The starting design is a 121-residue nanobody modelled against a MarR-family DNA-binding transcriptional regulator from Rhodococcus. All the structures here are computed, and every effect on binding is a prediction drawn from them rather than a measurement.

The target sequence is: MSLPSSNRGLPLNQMLELNTQLRIAYRRLSRSIDTALRKHGLTFAKYEVLAVLVDSDEPVTLVPLSDYLRRHWTTTSATVDRLEHQGMAARRPNPANRRQVLIDVTQGGRAAHARATSALRSLAEGVDAPYPADRSPGDPKFGPDPVLVQALTLAENHDQGLGLFNDPAARMSCATTRQTVECGGDLIEEENSP

The nanobody starts as: QVQLVESGGGLVQAGGSLRLSCAASGFTFSDAFMHWYRQAPGKEREWVAAIHLSGGSTHYADSVKGRFTISRDNAKNTVYLQMNSLKPEDTAVYYCNVQILGDDGEYDHYWGQGTQVTVSS

Co-folded model of the target and the binder:
């Protein structure tokens, strides 16, 4: 069997399998995080809101909070509502700026965040990056998951094959969307937006 | 249509009490604050109190804390302002206001027509 004369791009079946493996890996991690947070009355969405509220030195309002979390403000508002019903957050009006409602973390919210953070830290420490069952000598034991490495490698090769580095508008757009750690990744939104 | 109708204003002697009511319709109670504002003659409108309609939290201006109480009756779609220990400086037109999360993620305000409160010395 002869190889193609050009190896640019990803074979369709490889791209589809990669997407499947990424979804499986994401679901597994998500389930572990959700299990740990559920013991403290939280979802990951609630935990992320609490983390911002606890860490903020400035008053927090809905739209900037939503932008920071990369979520639509309707989703964020619903999460804040749920935190309020749990006594973990509170809204108050801002008479100095009537277009604003301020979002505070309560003492209960701070405590829940602290317990949840401890649980997540223990989860991370107890689950070293899984090595293949038949680990080889070398650095894989301290590297990222092999599925993730393969996915990033394939995305990098595809990007070079599509000529993104030859399109200044695409590079400029990528460079200006500093909402992700990796420029080649799409903005990841965990709410119900497309 | 958001509609707000205030009632319960009147003339009262200093130290007395009044209870204002605001009947509200035309919006969803779950995502709103109801406010009372007041405006004395020749002065700017000032905020008095608020209640969060979904969470029930209450908030007051310093000038009325301990004397005024905001409350609600969801069955009647009505918000109340109980005003005790009234002073002549409480004399104003009192406005009901609702603050609702708008389509752009910012909050919009809607106003009633107001009810006069006069506190005589």
């Amino acid at each position: 069997m002869s190889l193609p004369s050009s190896n640019r791009g990803l074979p369709l079946n490889q791209m589809l399998e990669l997407n499947t493996q990424l979804r499986i890996a994401y679901r597994r991690l998500s389930r572990s995080i959700d299990t740990a947070l559920r013991k403290h009355g939280l979802t990951f969405a609630k935990y992320e809101v609490l983390a911002v509220l606890v860490d903020s030195d400035e008053p927090v309002t809905l739209v900037p909070l939503s932008d920071y979390l990369r979520r639509h403000w309707t989703t964020t508002s619903a999460t804040v509502d749920r935190l309020e019903h749990q006594g973990m957050a509170a809204r108050r009006p801002n008479p100095a700026n009537r277009r604003q409602v301020l979002i505070d973390v309560t003492q209960g919210g701070r405590a829940a965040h602290a317990r949840a953070t401890s649980a997540l830290r223990s989860l991370a420490e107890g689950v070293d990056a899984p090595y293949p069952a038949d680990r080889s000598p070398g650095d894989p034991k301290f590297g990222p998951d092999p599925v993730l490495v393969q996915a990033l490698t394939l995305a990098e090769n595809h990007d070079q094959g599509l000529g993104l580095f030859n399109d200044p508008a695409a590079r400029m757009s990528c460079a200006t969307t500093r909402q992700t750690v990796e420029c080649g990744g799409d903005l990841i939104e965990e709410e119900n937006s497309p | 249509q958001v509609q707000l109708v205030e009632s319960g204003g009147g003339l009262v002697q200093a130290g007395g009490s009044l209870r204002l009511s605001c009947a509200a319709s035309g919006f969803t109670f779950s995502d709103a604050f109801m406010h009372w504002y007041r405006q004395a003659p020749g002065k700017e409108r000032e905020w008095v109190a608020a209640i969060h309609l979904s969470g029930g939290s209450t908030h007051y201006a310093d000038s009325v804390k301990g004397r005024f109480t905001i409350s609600r009756d969801n069955a009647k779609n009505t918000v109340y302002l109980q005003m005790n220990s009234l002073k002549p400086e409480d004399t104003a037109v009192y406005y009901c206001n609702v603050q609702i999360l708008g389509d752009d993620g910012e909050y919009d305000h809607y106003w009633g027509q107001g009810t006069q409160v006069t506190v005589s010395s």

Residues are numbered sequentially along each chain, not by an antibody scheme. The nanobody sits on a target strand carrying R91 and R92 and the loop that follows, from P93 to V101. CDR1, CDR2 and two framework residues cover the strand and the near part of the loop. CDR3 runs along the target's R98 and R99 and reaches L62 and W73 in the neighbouring helices. Each trial makes one change to the parent, the best design so far.

Is Q99E expected to raise or lower affinity? The binder's Q99, in CDR3, hydrogen-bonds to the backbone of the target's R98 and Q100. It is expected to lower it sharply, and the model finds no reliable way to seat the variant. Glutamine's amide can donate hydrogen bonds to backbone carbonyls, while glutamate probably leaves a charge with no suitable partner.

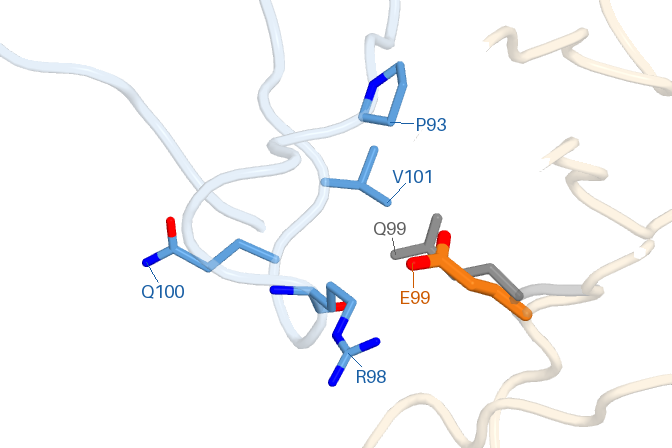
Q99E beside the target's P93, R98, Q100 and V101, with the old side chain gray, the new one orange and target residues blue. Dashes in these pictures mark polar contacts in a single prediction; the text follows the consensus of the predictions, so the two can differ.

Where does H109N stand relative to the parent? H109, in CDR3, rests against the target's R98 and hydrogen-bonds to its backbone. The variant is predicted to be ahead, and becomes the parent. Asparagine keeps both interactions, and the binder's Y107 gains contact with the target's Q100. The smaller polar group may let the loop settle closer.

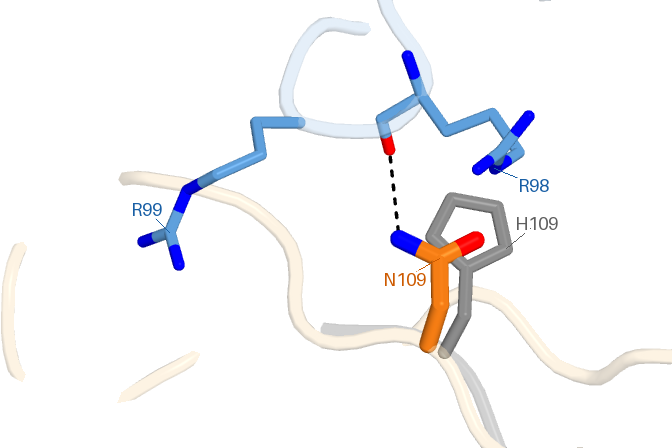
H109N with the target's R98 and R99.

Does F33H improve binding? F33, in CDR1, lies against the target's R91, R92, P93 and V101. No, predicted binding is much worse, with no dependable placement. Proline, valine and the hydrocarbon stems of the arginines probably suit a phenyl ring better than a smaller, polar one.

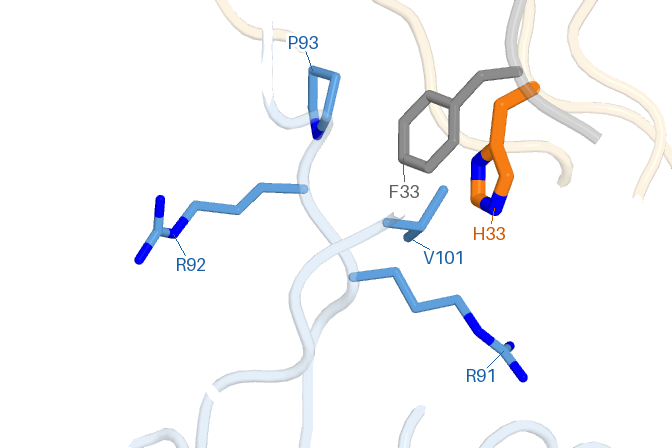
F33H among the target's R91, R92, P93 and V101.

If L101Y were the only difference, would binding stay the same? The binder's L101, in CDR3, nestles against the target's L62 and W73. No, it is predicted to fall steeply, and the binding position becomes uncertain. Tyrosine may be too long and too polar at its tip for this hydrophobic spot.

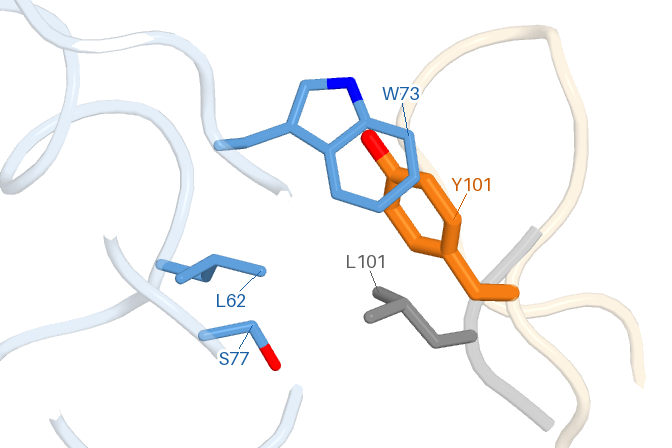
L101Y near the target's L62, W73 and S77.

Would you expect D104S to loosen the binder's hold? D104, in CDR3, forms a salt bridge with the target's R99. No, the modelled hold is about the same, and the parent stays. Serine gives up the bridge and only brushes the target's V63 and W73. The bridge may be dispensable because the binder's D108 also pairs with that arginine.

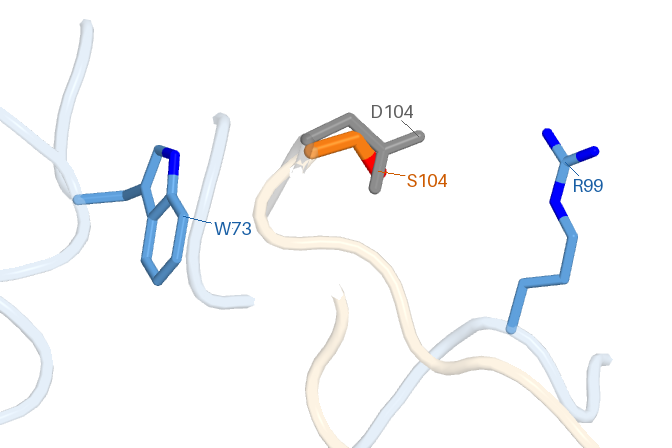
D104S with the target's W73 and R99.

Is complex formation favoured or disfavoured by G102Q? G102, in CDR3, just grazes the target's W73. It is strongly disfavoured in the prediction, which yields no convincing complex. So faint a contact cannot explain this, but glycine may allow a backbone shape that the loop needs.

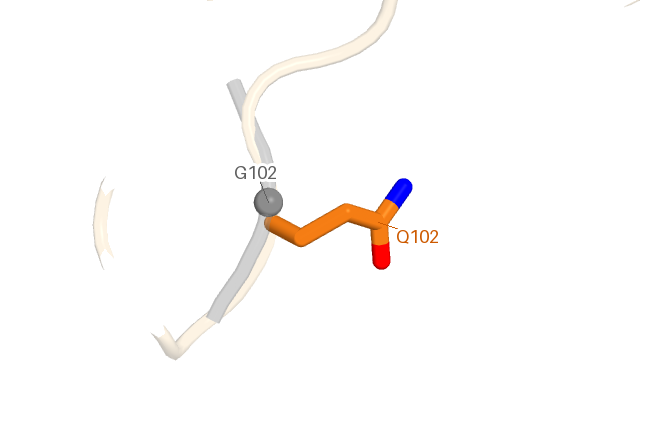
G102Q, with no target residue close enough to draw.

Should E106Y enhance or reduce affinity? E106, in CDR3, lies along the target's R99 and forms a salt bridge with it. It is expected to enhance affinity, and joins H109N in the parent. Tyrosine stays against R99 and also reaches the target's V63. A broad ring touching both arginine and valine seems to be worth more than the lost charge pair.

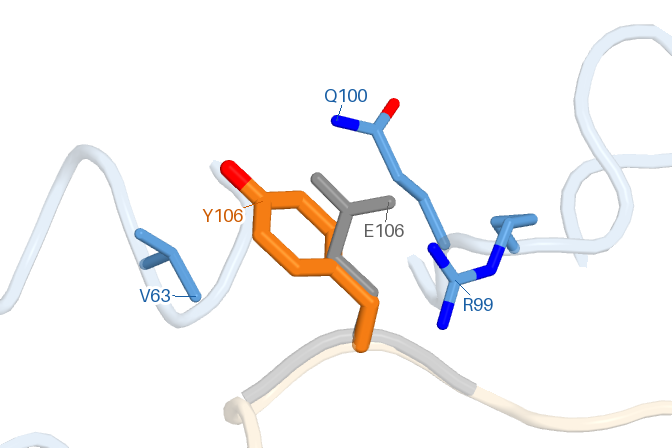
E106Y beside the target's V63, R99 and Q100.

How does G105M compare with the parent? G105, in CDR3, lightly touches the target's L62, V63 and W73. It falls far behind in predicted binding, with no trustworthy docking arrangement. Those hydrophobic neighbours look inviting for methionine, but there may be no room for a side chain, or the turn may need glycine.

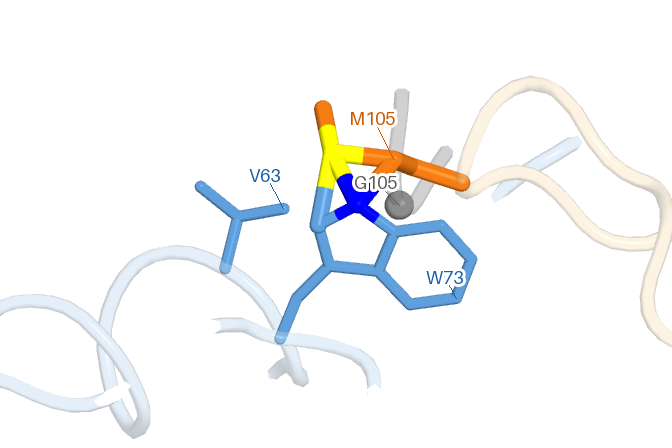
G105M near the target's V63 and W73.

Does Y107Q make for better binding? Y107, in CDR3, hydrogen-bonds through its backbone to the target's R99 and lies against R99, Q100 and V101. No, predicted binding is far worse, and the model cannot place the variant with confidence. Glutamine could make the same backbone bonds, so the ring's packing is probably what holds this stretch in position.

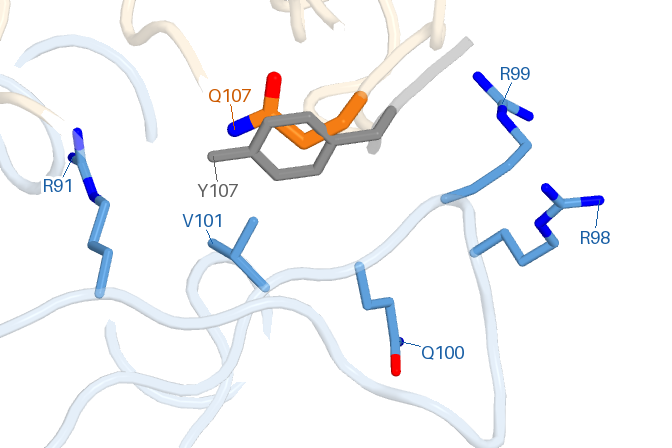
Y107Q with the target's R91 and R98 through V101.

Would binding be unchanged with A50R alone? A50, in CDR2, sits against the target's P93. No, it is predicted to decrease. Arginine touches the target's R92, P93 and terminal P194, hydrogen-bonding to the backbone of the last. Meanwhile the binder's Y37, W47 and H59 lose their contacts with the target's R98, P95 and R92, respectively. The long side chain appears to push the binder out of its seat.

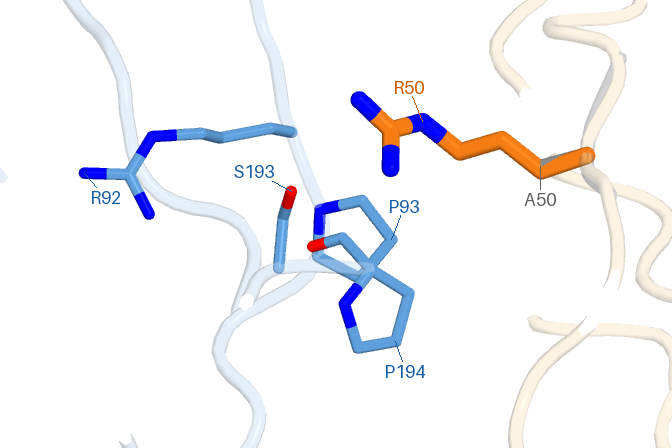
A50R with the target's R92, P93, S193 and P194.

Would G105V loosen the hold? The parent still has glycine here, skimming the target's L62, V63 and W73. Yes, the predicted hold loosens greatly, and no reliable complex emerges. Short, branched valine fares as poorly as long, flexible methionine, which suggests that having no side chain is what matters.

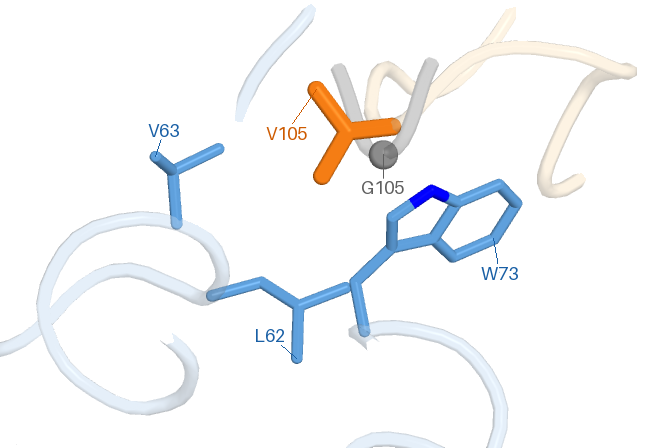
G105V near the target's L62, V63 and W73.

Does Y106D favour or disfavour the complex? The binder's Y106 spans the target's V63 and R99. The modelled complex is heavily disfavoured, and its geometry is uncertain. An acid beside an arginine sounds attractive, but aspartate lacks tyrosine's surface and is shorter than the original glutamate, so it may reach neither partner well.

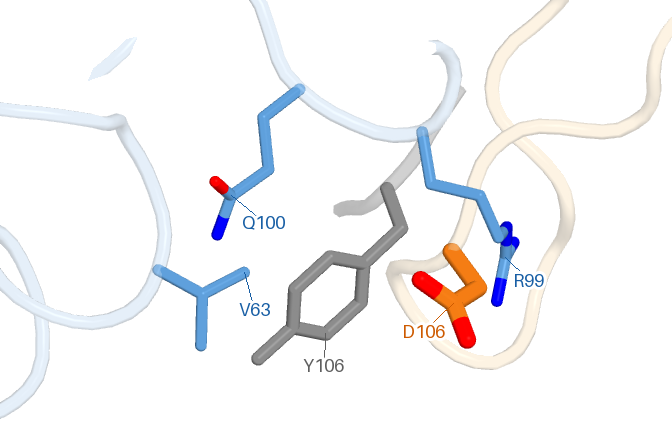
Y106D beside the target's V63, R99 and Q100.

Is G102F likely to strengthen or weaken affinity? The binder's G102 has only its glancing contact with the target's W73. It is expected to weaken it, though less drastically than glutamine. Phenylalanine also merely grazes W73. Elsewhere the binder's D31 and H59 gain contacts with the target's R91, and its W47 with P93, hinting at a shifted fit. Size alone cannot explain both substitutions, but a backbone preference for glycine could contribute to each.

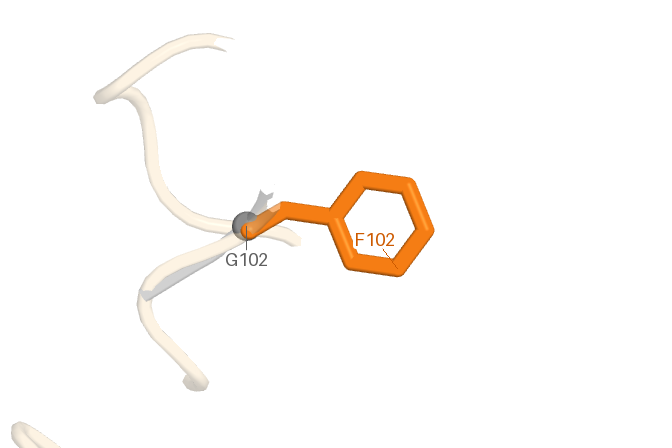
G102F, with no target residue near enough to show.

Where does D103G land against the parent? D103, in CDR3, only brushes the target's W73. It lands about level in predicted binding and is not kept. Glycine makes similarly faint contact, so the aspartate side chain seems to contribute little.

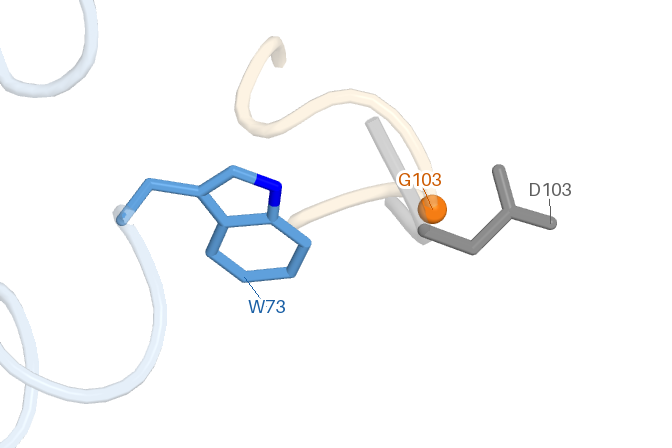
D103G near the target's W73.

Does D103E improve binding? The binder's D103 still sits at the fringe of the target's W73. No, it is predicted to be roughly neutral, and the parent stays. Glutamate hardly reaches W73 either. Neither removing nor lengthening the acid matters much, as would fit a position facing mostly solvent.

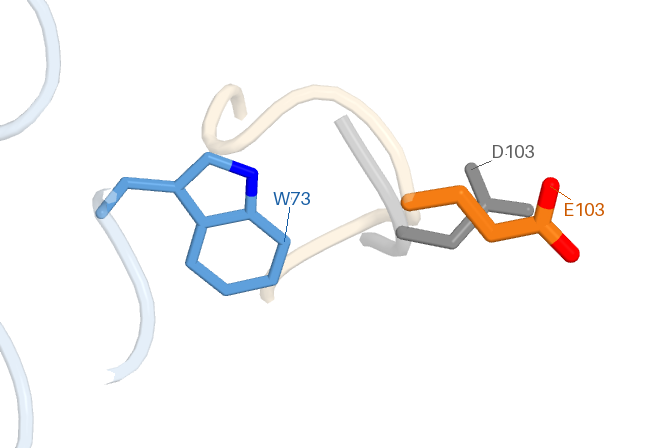
D103E near the target's W73.

With L101F as the sole difference, would binding hold steady? The binder's L101 fits against the target's L62 and W73. No, it is predicted to drop. Phenylalanine keeps both contacts and adds the target's S77, while the binder's Y106 picks up the target's Q100. More contact need not mean a better fit: both aromatic rings tried here seem to suit the space less well than leucine, and tyrosine's hydroxyl may add a further penalty.

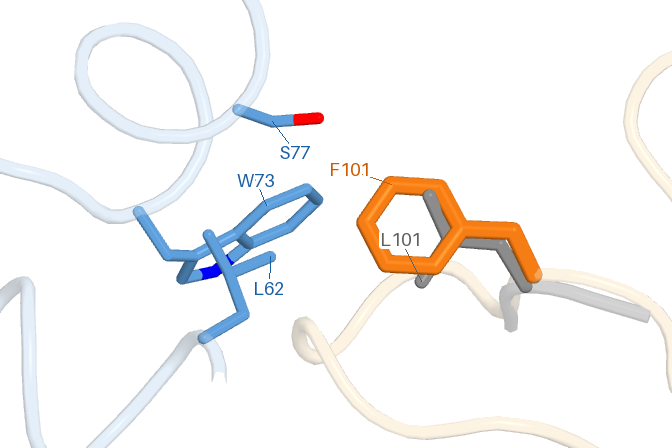
L101F with the target's L62, W73 and S77.

Would you expect N109G to slacken the binder's grip? N109 leans on the target's R98 and hydrogen-bonds to its backbone. Yes, the predicted grip weakens. Glycine makes no consistent contact with the target. Asparagine's advantage over histidine therefore probably comes from being compact while still supplying that bond and packing.

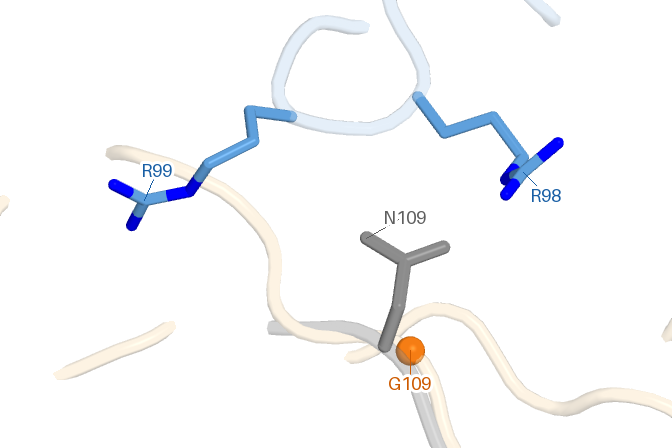
N109G with the target's R98 and R99.

The best design overall carries H109N+E106Y. It is predicted to bind far better than the start, and its interface is modelled with confidence.

Its sequence is: QVQLVESGGGLVQAGGSLRLSCAASGFTFSDAFMHWYRQAPGKEREWVAAIHLSGGSTHYADSVKGRFTISRDNAKNTVYLQMNSLKPEDTAVYYCNVQILGDDGYYDNYWGQGTQVTVSS

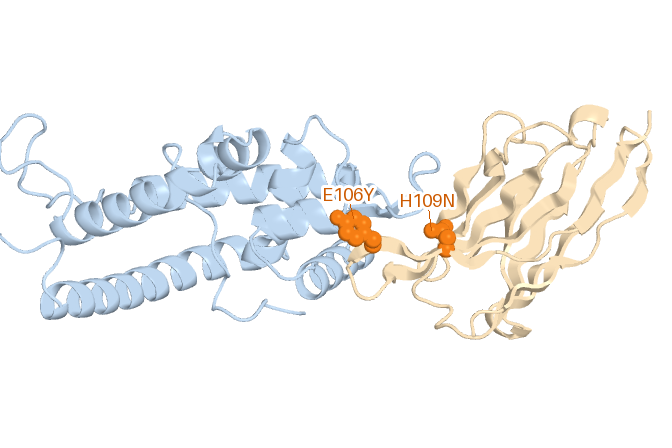
The whole final complex, with the target pale blue, the binder pale orange and the side chains changed by H109N+E106Y as orange spheres.

The predictions favour a binder that grips the target's R91 to V101 stretch through close packing and hydrogen bonds to its backbone. On the binder, that means neutral amides at 99 and 109 for the backbone around the target's R98. It also means phenylalanine at 33 over the target's P93 and V101, and tyrosines at 106 and 107 against its R99, with the first reaching V63. Leucine at binder position 101 suits the target's L62 and W73, and small alanine at 50 suits its P93.

The predictions argue against side chains at the binder's glycines 102 and 105, aromatic rings at 101, arginine at 50, and smaller polar replacements for the rings at 33, 106 and 107. Binder positions 103 and 104 tolerate the changes tried. Despite the target's many arginines, acids are no shortcut: adding one at binder position 99 or 106 is predicted to cost heavily, while the salt bridge from 104 appears expendable.